Interviewer: The target is a VapC toxin family PIN domain ribonuclease from Cytophagia.

Target sequence: MSARFEINGVELVVDTNVLINLAEGKPGLDQYVNGNRLYVSSITEIELLGWYKITKEQVAFFTLLLSDCKIVGLKSEVKKLAIGLKQKQKVRLPDAIIAATSLYLDLPLVTYDSGFEKIKNENLILLS

Starting nanobody, numbered sequentially: QVQLVESGGGLVQAGGSLRLSCAASGFTFSYAHIGWYRQAPGKEREFVAAISWRSGSTYYADSVKGRFTISRDNAKNTVYLQMNSLKPEDTAVYYCAVIRVSSGGPHNFETYWGQGTQVTVSS

Backbone model:
């Protein structure tokens, strides 16, 4: 395939750790994210920007990183799905909201966290 | 080794324009964010503008929005800051910077600064 014909049109939900590893330049992530539209939960926005000791440089960096993504808020439907997930199995609140965002959008979730495997019926892309 | 070399500074009349360049080398650009910062005498360094190397998305400080434009040339590993409608309060040393997240989490940052280029806007 020539370098001119990237794979496009795939929409993916990524969790906070995948976004951080992308920002680090971790090898092997480009194939999942290049040419694709990335969605993140507002949980990811809070986790990145909400650090007590965050500097102005870090704010600028994460603001720009997040501008490359579509941020999905904690809408009524996402909240309802997250509540249901927490009622069905033991899952931490941030993970429930991220998984609910993937379910709400009906999009694959890309993550390094195998803990998402217990949530049924997602197009889970588990990275190692 | 990361190297950042700024150029294009100088003396300009208020209302004038300057274009700054930052030639960058010594790192992988795929996921770097490159920005411009400035420091006036006796003041703290402040953010001016940044651009995502991957997407070309831009972010501006309110004080320069509409007057300054950041752009990139990935083939030349160069970032530009086009500064229009310059004001005396834009007088500062302008620094190019690369900020990377390093291993150990999202708050473990490395910042690489250029040596700076002086911009002086006379009234």

Designer: All structures and binding changes here are computed predictions, not measurements.

Interviewer: What does Y31F in the nanobody's CDR1 do?

Designer: It is expected to enhance affinity. Tyrosine rests against target L22, while phenylalanine also reaches L38, L65 and D68. Losing the hydroxyl probably lets the ring settle into this largely hydrophobic patch. Binder Y37 also gains a hydrogen bond to target E57. This becomes the parent sequence.

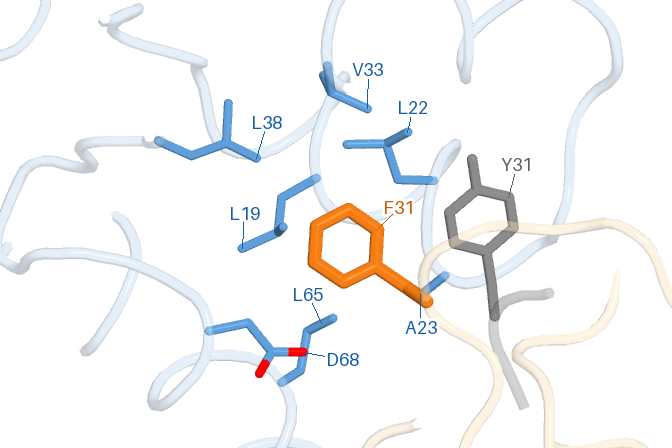
Y31F near target L22, L38, L65 and D68, with the old side chain gray, the new one orange and target residues blue. The close-ups each come from a single predicted structure, whose polar contacts are dashed; a bond that most other predictions lack is treated as absent in the text.

Interviewer: What about F29E in CDR1 with I99S in CDR3?

Designer: Predicted affinity rises, and both are carried forward. Glutamate gives up phenylalanine's contact with target G25, serine touches target F61 just as isoleucine does, and binder R100 loses a hydrogen bond to the target's E24 backbone. These contacts don't explain the gain, and neither mutation can be credited alone.

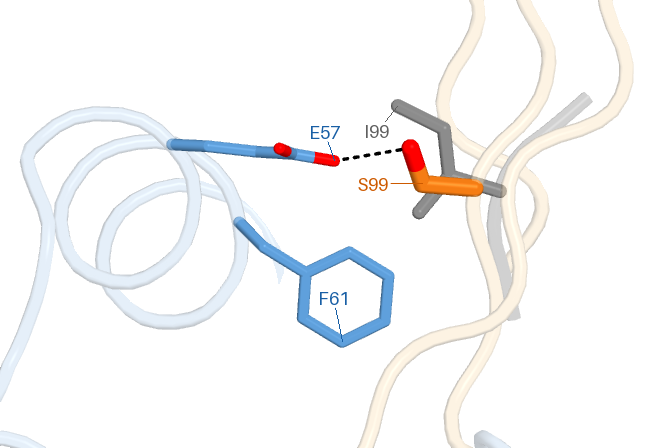
I99S beside target E57 and F61.

Interviewer: And Y59R, in CDR2?

Designer: That is predicted to be deleterious, so the parent sequence stands. Tyrosine lies across A60, T63 and L64 on a target helix, whereas arginine only grazes A60. A flexible, charged chain seems a poor substitute for a ring on this uncharged surface.

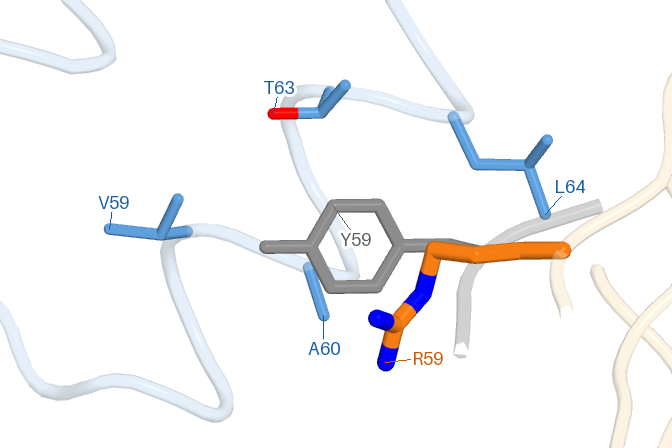
Y59R with target A60, T63 and L64.

Interviewer: Suppose F31Y is paired with H107D in CDR3.

Designer: Predicted affinity is about unchanged, and neither is kept. Tyrosine trades target V33, L65 and D68 for A23, G25 and a hydrogen bond to D30. Aspartate retains target W51 but loses histidine's contact with F62 and the hydrogen bonds to L48 and Q58. New bonds, from binder S57 to target D68 and binder G104 to target E24, may compensate.

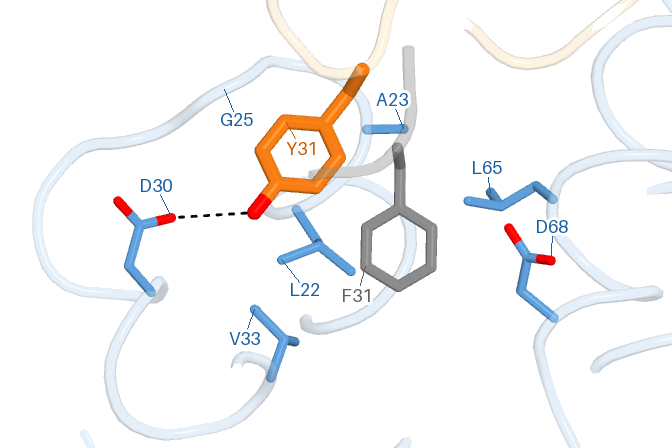
F31Y among target L22, G25, D30, V33 and L65.

Interviewer: How do V101T and F109L, both in CDR3, fare?

Designer: This candidate is expected to enhance affinity and becomes the parent sequence. Valine touches target E24 and F61. Threonine keeps those, adds I20, A23 and F62, and hydrogen-bonds to the backbone of I20 and E24. It is about valine's size, so its hydroxyl plausibly adds anchoring without crowding. Leucine holds target Q58 and F61 but lets go of F62. The two mutations' contributions can't be separated.

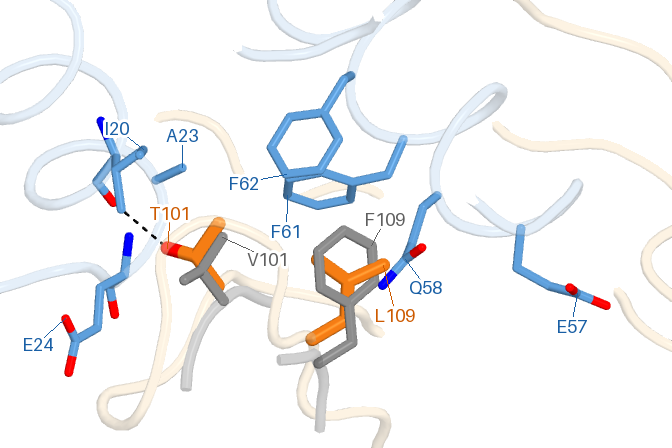
V101T and F109L with target I20, E24, Q58, F61 and F62.

Interviewer: What happens with T28V in CDR1 and S52V in CDR2?

Designer: Predicted affinity falls sharply, and both are dropped. Position 28 loses its contact with target G25. Serine 52 touches target L64 and hydrogen-bonds to D68, while valine puts a nonpolar group against that acidic residue, a likely cost. The nanobody also repositions, pulling its F31 off target L22, A23 and V33. A new salt bridge from binder R54 to D68 is apparently not enough.

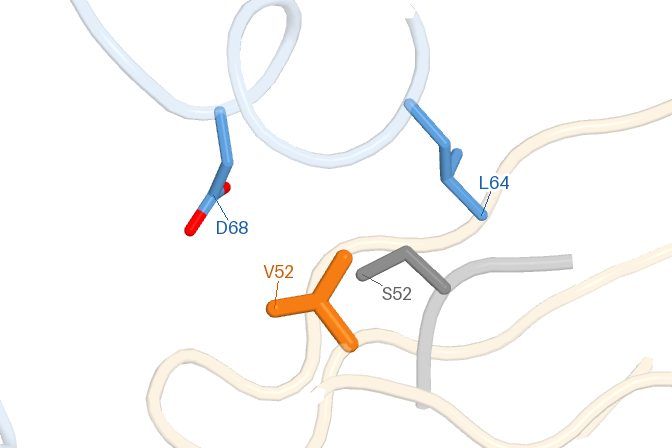
S52V next to target L64 and D68.

Interviewer: And T28S together with Y59N?

Designer: The pair is expected to reduce affinity and isn't retained. Serine only brushes target G25, which threonine contacts. Asparagine hydrogen-bonds to the target's A60 backbone but gives up tyrosine's packing against A60 and T63. As with arginine, the missing ring may be the problem, though here the other mutation could contribute.

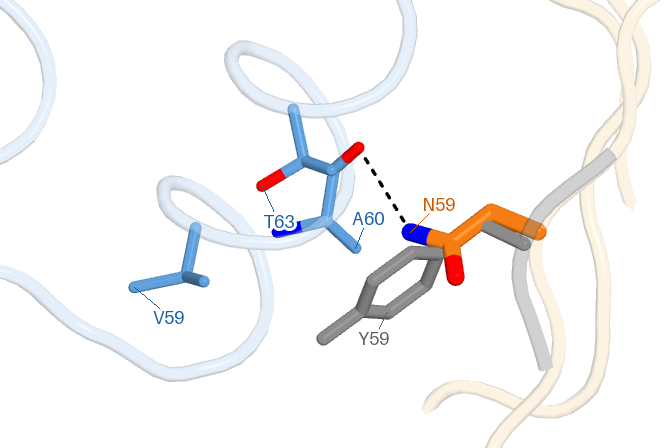
Y59N near target V59, A60 and T63.

Interviewer: What if F31Y comes with T101Y?

Designer: That is predicted to be deleterious, leaving the parent sequence as it is. Tyrosine 31 again bonds to target D30, abandoning V33, L38, L65 and D68. Tyrosine 101 still touches target A23, E24, F61 and F62, but threonine's hydrogen bonds to the backbone are gone. The binder sits differently, perhaps to accommodate the larger ring, and its S52 loses the bond to target D68.

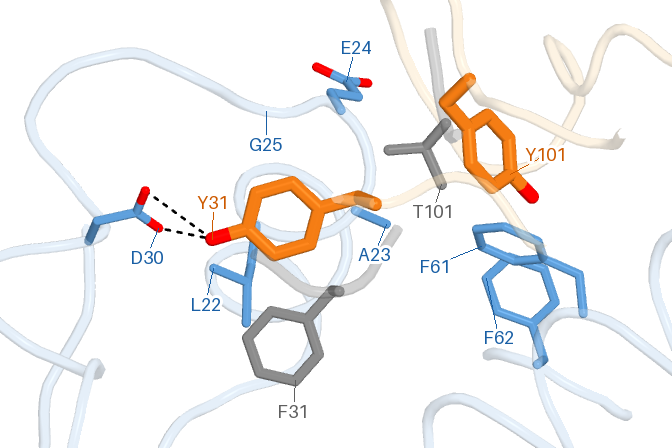
T101Y and F31Y with target L22, E24, D30, F61 and F62.

Interviewer: How about A50V in CDR2 with L109Q?

Designer: Predicted affinity falls steeply, so neither stays. In the parent sequence, alanine lightly touches target L64, and leucine sits against Q58 and F61. The candidate has no reliably modelled binding arrangement, so I can't describe new contacts. Crowding at 50 or a polar amide beside F61 could be responsible, but both are guesses.

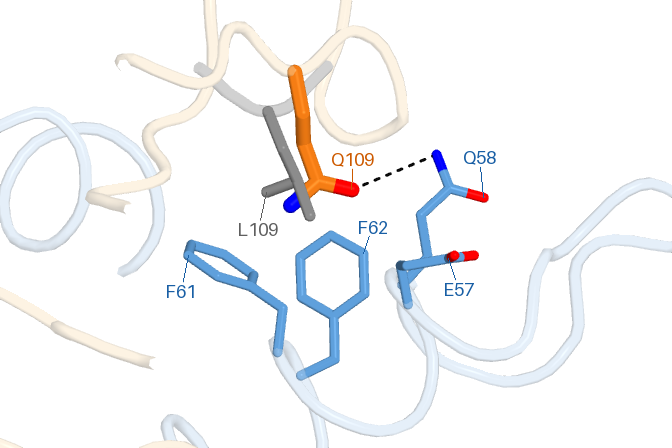
L109Q with target E57, Q58, F61 and F62.

Interviewer: What of I51F and S57N in CDR2?

Designer: They are predicted to be neutral and aren't adopted. Either residue at 51 only skims target L64. Asparagine 57 turns serine's faint contacts into hydrogen bonds with target S67, while binder T28 loses target G25. Hydrogen bonds at an interface edge often add little, since water can supply them too.

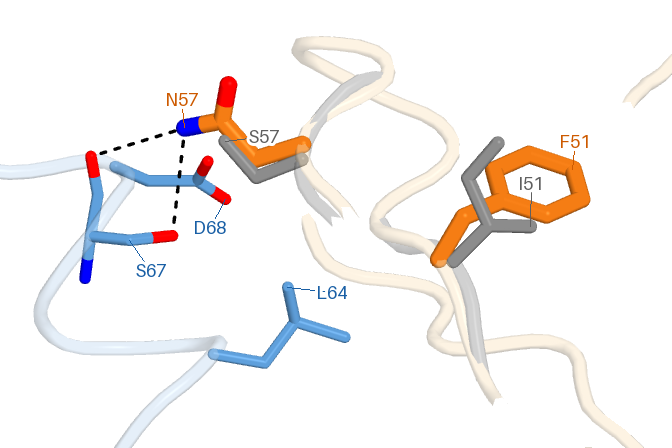
S57N and I51F near target L64, S67 and D68.

Interviewer: Next, H33A in CDR1 with L109F?

Designer: Predicted affinity falls, and the parent sequence is unchanged. Histidine touches target F61, L64 and L65, but alanine reaches only F61. Phenylalanine 109 regains target F62, while binder H107 loses its bond to the target's E47 backbone. Alanine may be too small to cover this hydrophobic face, although the reversal at 109 could also matter.

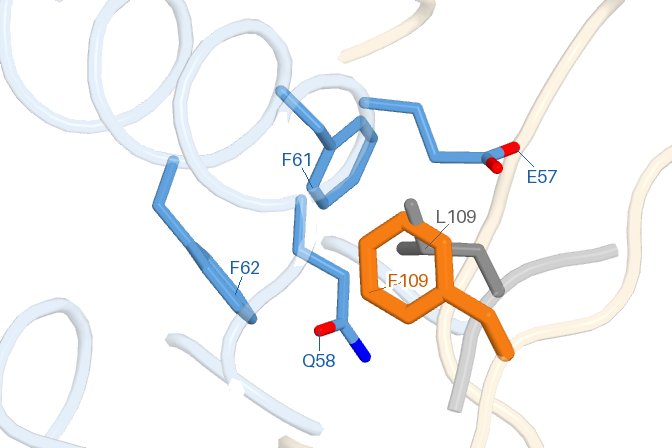
L109F against target Q58, F61 and F62.

Interviewer: And H33V with R100S in CDR3?

Designer: This combination is predicted to be beneficial and becomes the parent sequence. The binder's new valine keeps target F61 and L64, though not L65, and binder Y59 regains L64. Serine 100 loosens arginine's contact with target E24. A compact nonpolar side chain may suit this face better than histidine while covering more than alanine, but neither mutation is isolated and the contacts don't clearly explain the gain.

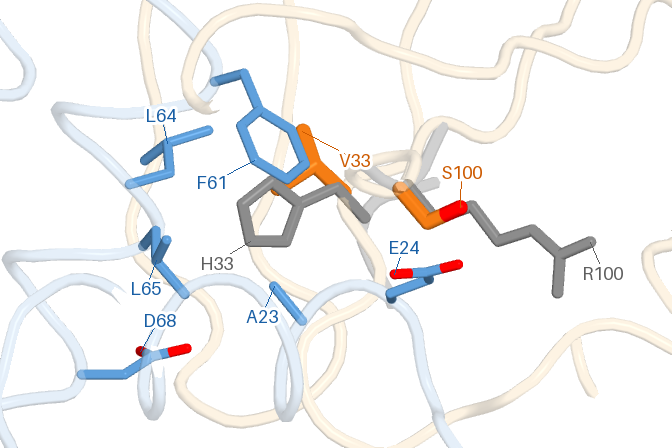
H33V and R100S with target E24, F61, L64 and L65.

Interviewer: What does F31L do alongside Y59W?

Designer: The pair is expected to reduce affinity greatly and is set aside. Leucine keeps phenylalanine's target contacts except L38. Tryptophan keeps tyrosine's and adds target V59, while binder H107 loses its bond to target E47. Such modest changes don't account for so large a drop. Leucine may underfill its patch, or tryptophan may be too bulky.

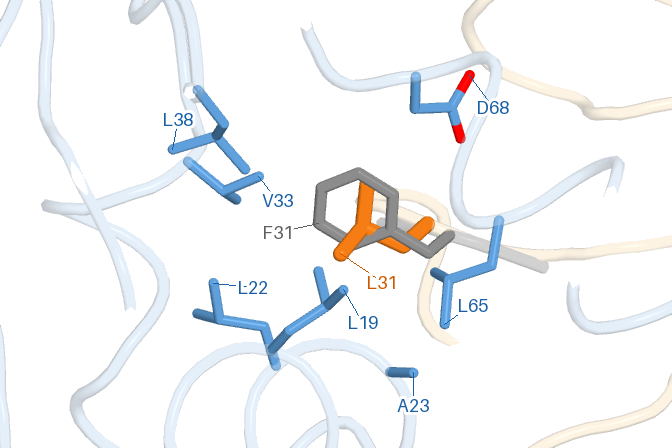
F31L among target L22, V33, L38 and L65.

Interviewer: How about S103F and H107I in CDR3?

Designer: Predicted affinity falls, so both are left out. Phenylalanine leans on target E24, which serine hardly reaches. Isoleucine retains target W51, F62 and the main-chain bond to Q58, but its side chain can't make histidine's hydrogen bonds to the E47 and L48 backbone. That loss may contribute, as may placing a greasy ring beside a glutamate.

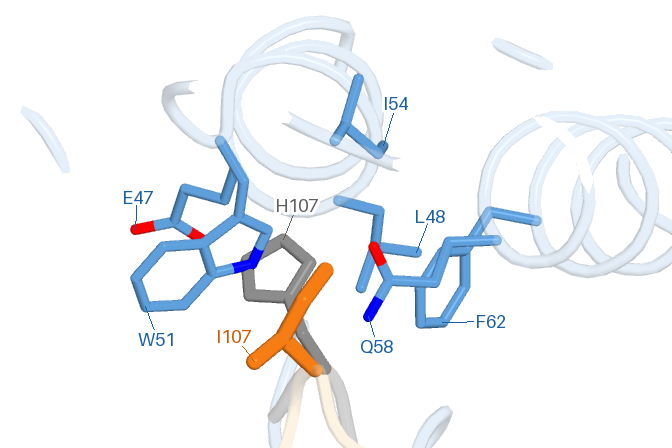
H107I with target E47, L48, W51, Q58 and F62.

Interviewer: And S99G by itself?

Designer: It is predicted to be deleterious, and serine stays. Serine rests against target F61, which glycine scarcely contacts. Since the earlier move from isoleucine to serine is tolerated, a small side chain seems sufficient, but having none may leave a gap or make CDR3 too flexible.

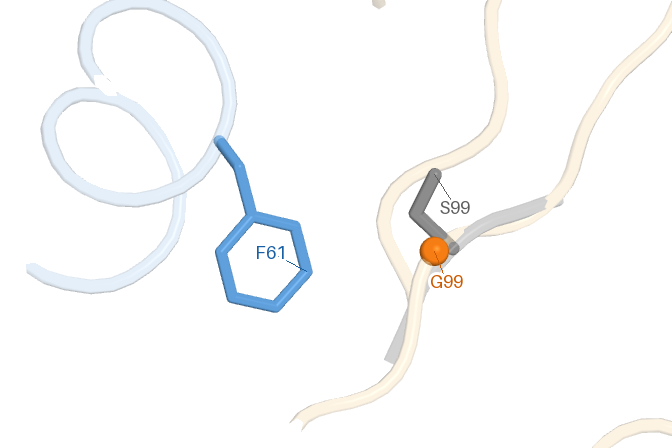
S99G beside target F61.

Interviewer: What about F31Y with H107Y?

Designer: That candidate is expected to reduce affinity and isn't carried forward. Tyrosine 107 reproduces histidine's contacts, including the hydrogen bonds. Tyrosine 31 loses target V33, L38 and D68, while binder S52 and R54 also disengage from D68. This points toward position 31, consistent with the isolated comparison favoring phenylalanine, though it doesn't clear H107Y.

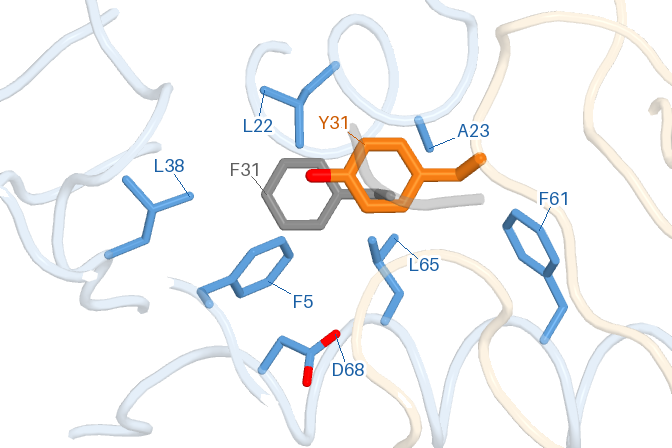
F31Y with target L22, L38, L65 and D68.

Interviewer: Which design comes out best overall?

Designer: The one carrying F29E, Y31F, H33V, I99S, R100S, V101T and F109L. Its predicted affinity is far above the starting nanobody's, and its interface is modelled with confidence.

Final sequence: QVQLVESGGGLVQAGGSLRLSCAASGFTESFAVIGWYRQAPGKEREFVAAISWRSGSTYYADSVKGRFTISRDNAKNTVYLQMNSLKPEDTAVYYCAVSSTSSGGPHNLETYWGQGTQVTVSS

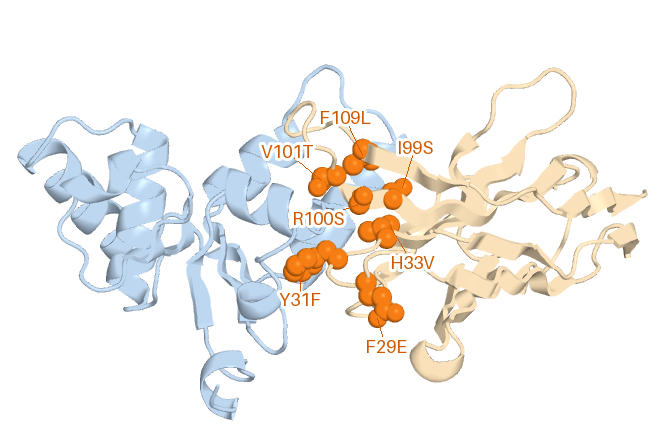
The final complex, with the target pale blue, the binder pale orange and side chains that differ from the start as orange spheres.

Interviewer: So what does this target want from a binder?

Designer: The predictions favor nonpolar cover for its hydrophobic surfaces, with hydrogen bonds alongside. The clearest preferences are phenylalanine at binder 31, against target L22, L38 and L65, tyrosine at 59, across target A60, T63 and L64, and serine over glycine at 99.

From paired mutations, they more tentatively favor valine at 33 and leucine at 109 around target F61, and threonine at 101 bonding to the target's I20 and E24 backbone. The best design also keeps its S52 and S55 bonded to target D68, and its framework Y37 and F47 against target E57 and A60. Its H107 lies beside target W51 and bonds to the backbone of E47 and L48, though that position may accept alternatives.

They argue against tyrosine at 31, arginine at 59 and glycine at 99. The pairs T28V with S52V, A50V with L109Q, and F31L with Y59W bring the largest predicted losses, so those are the combinations most worth avoiding.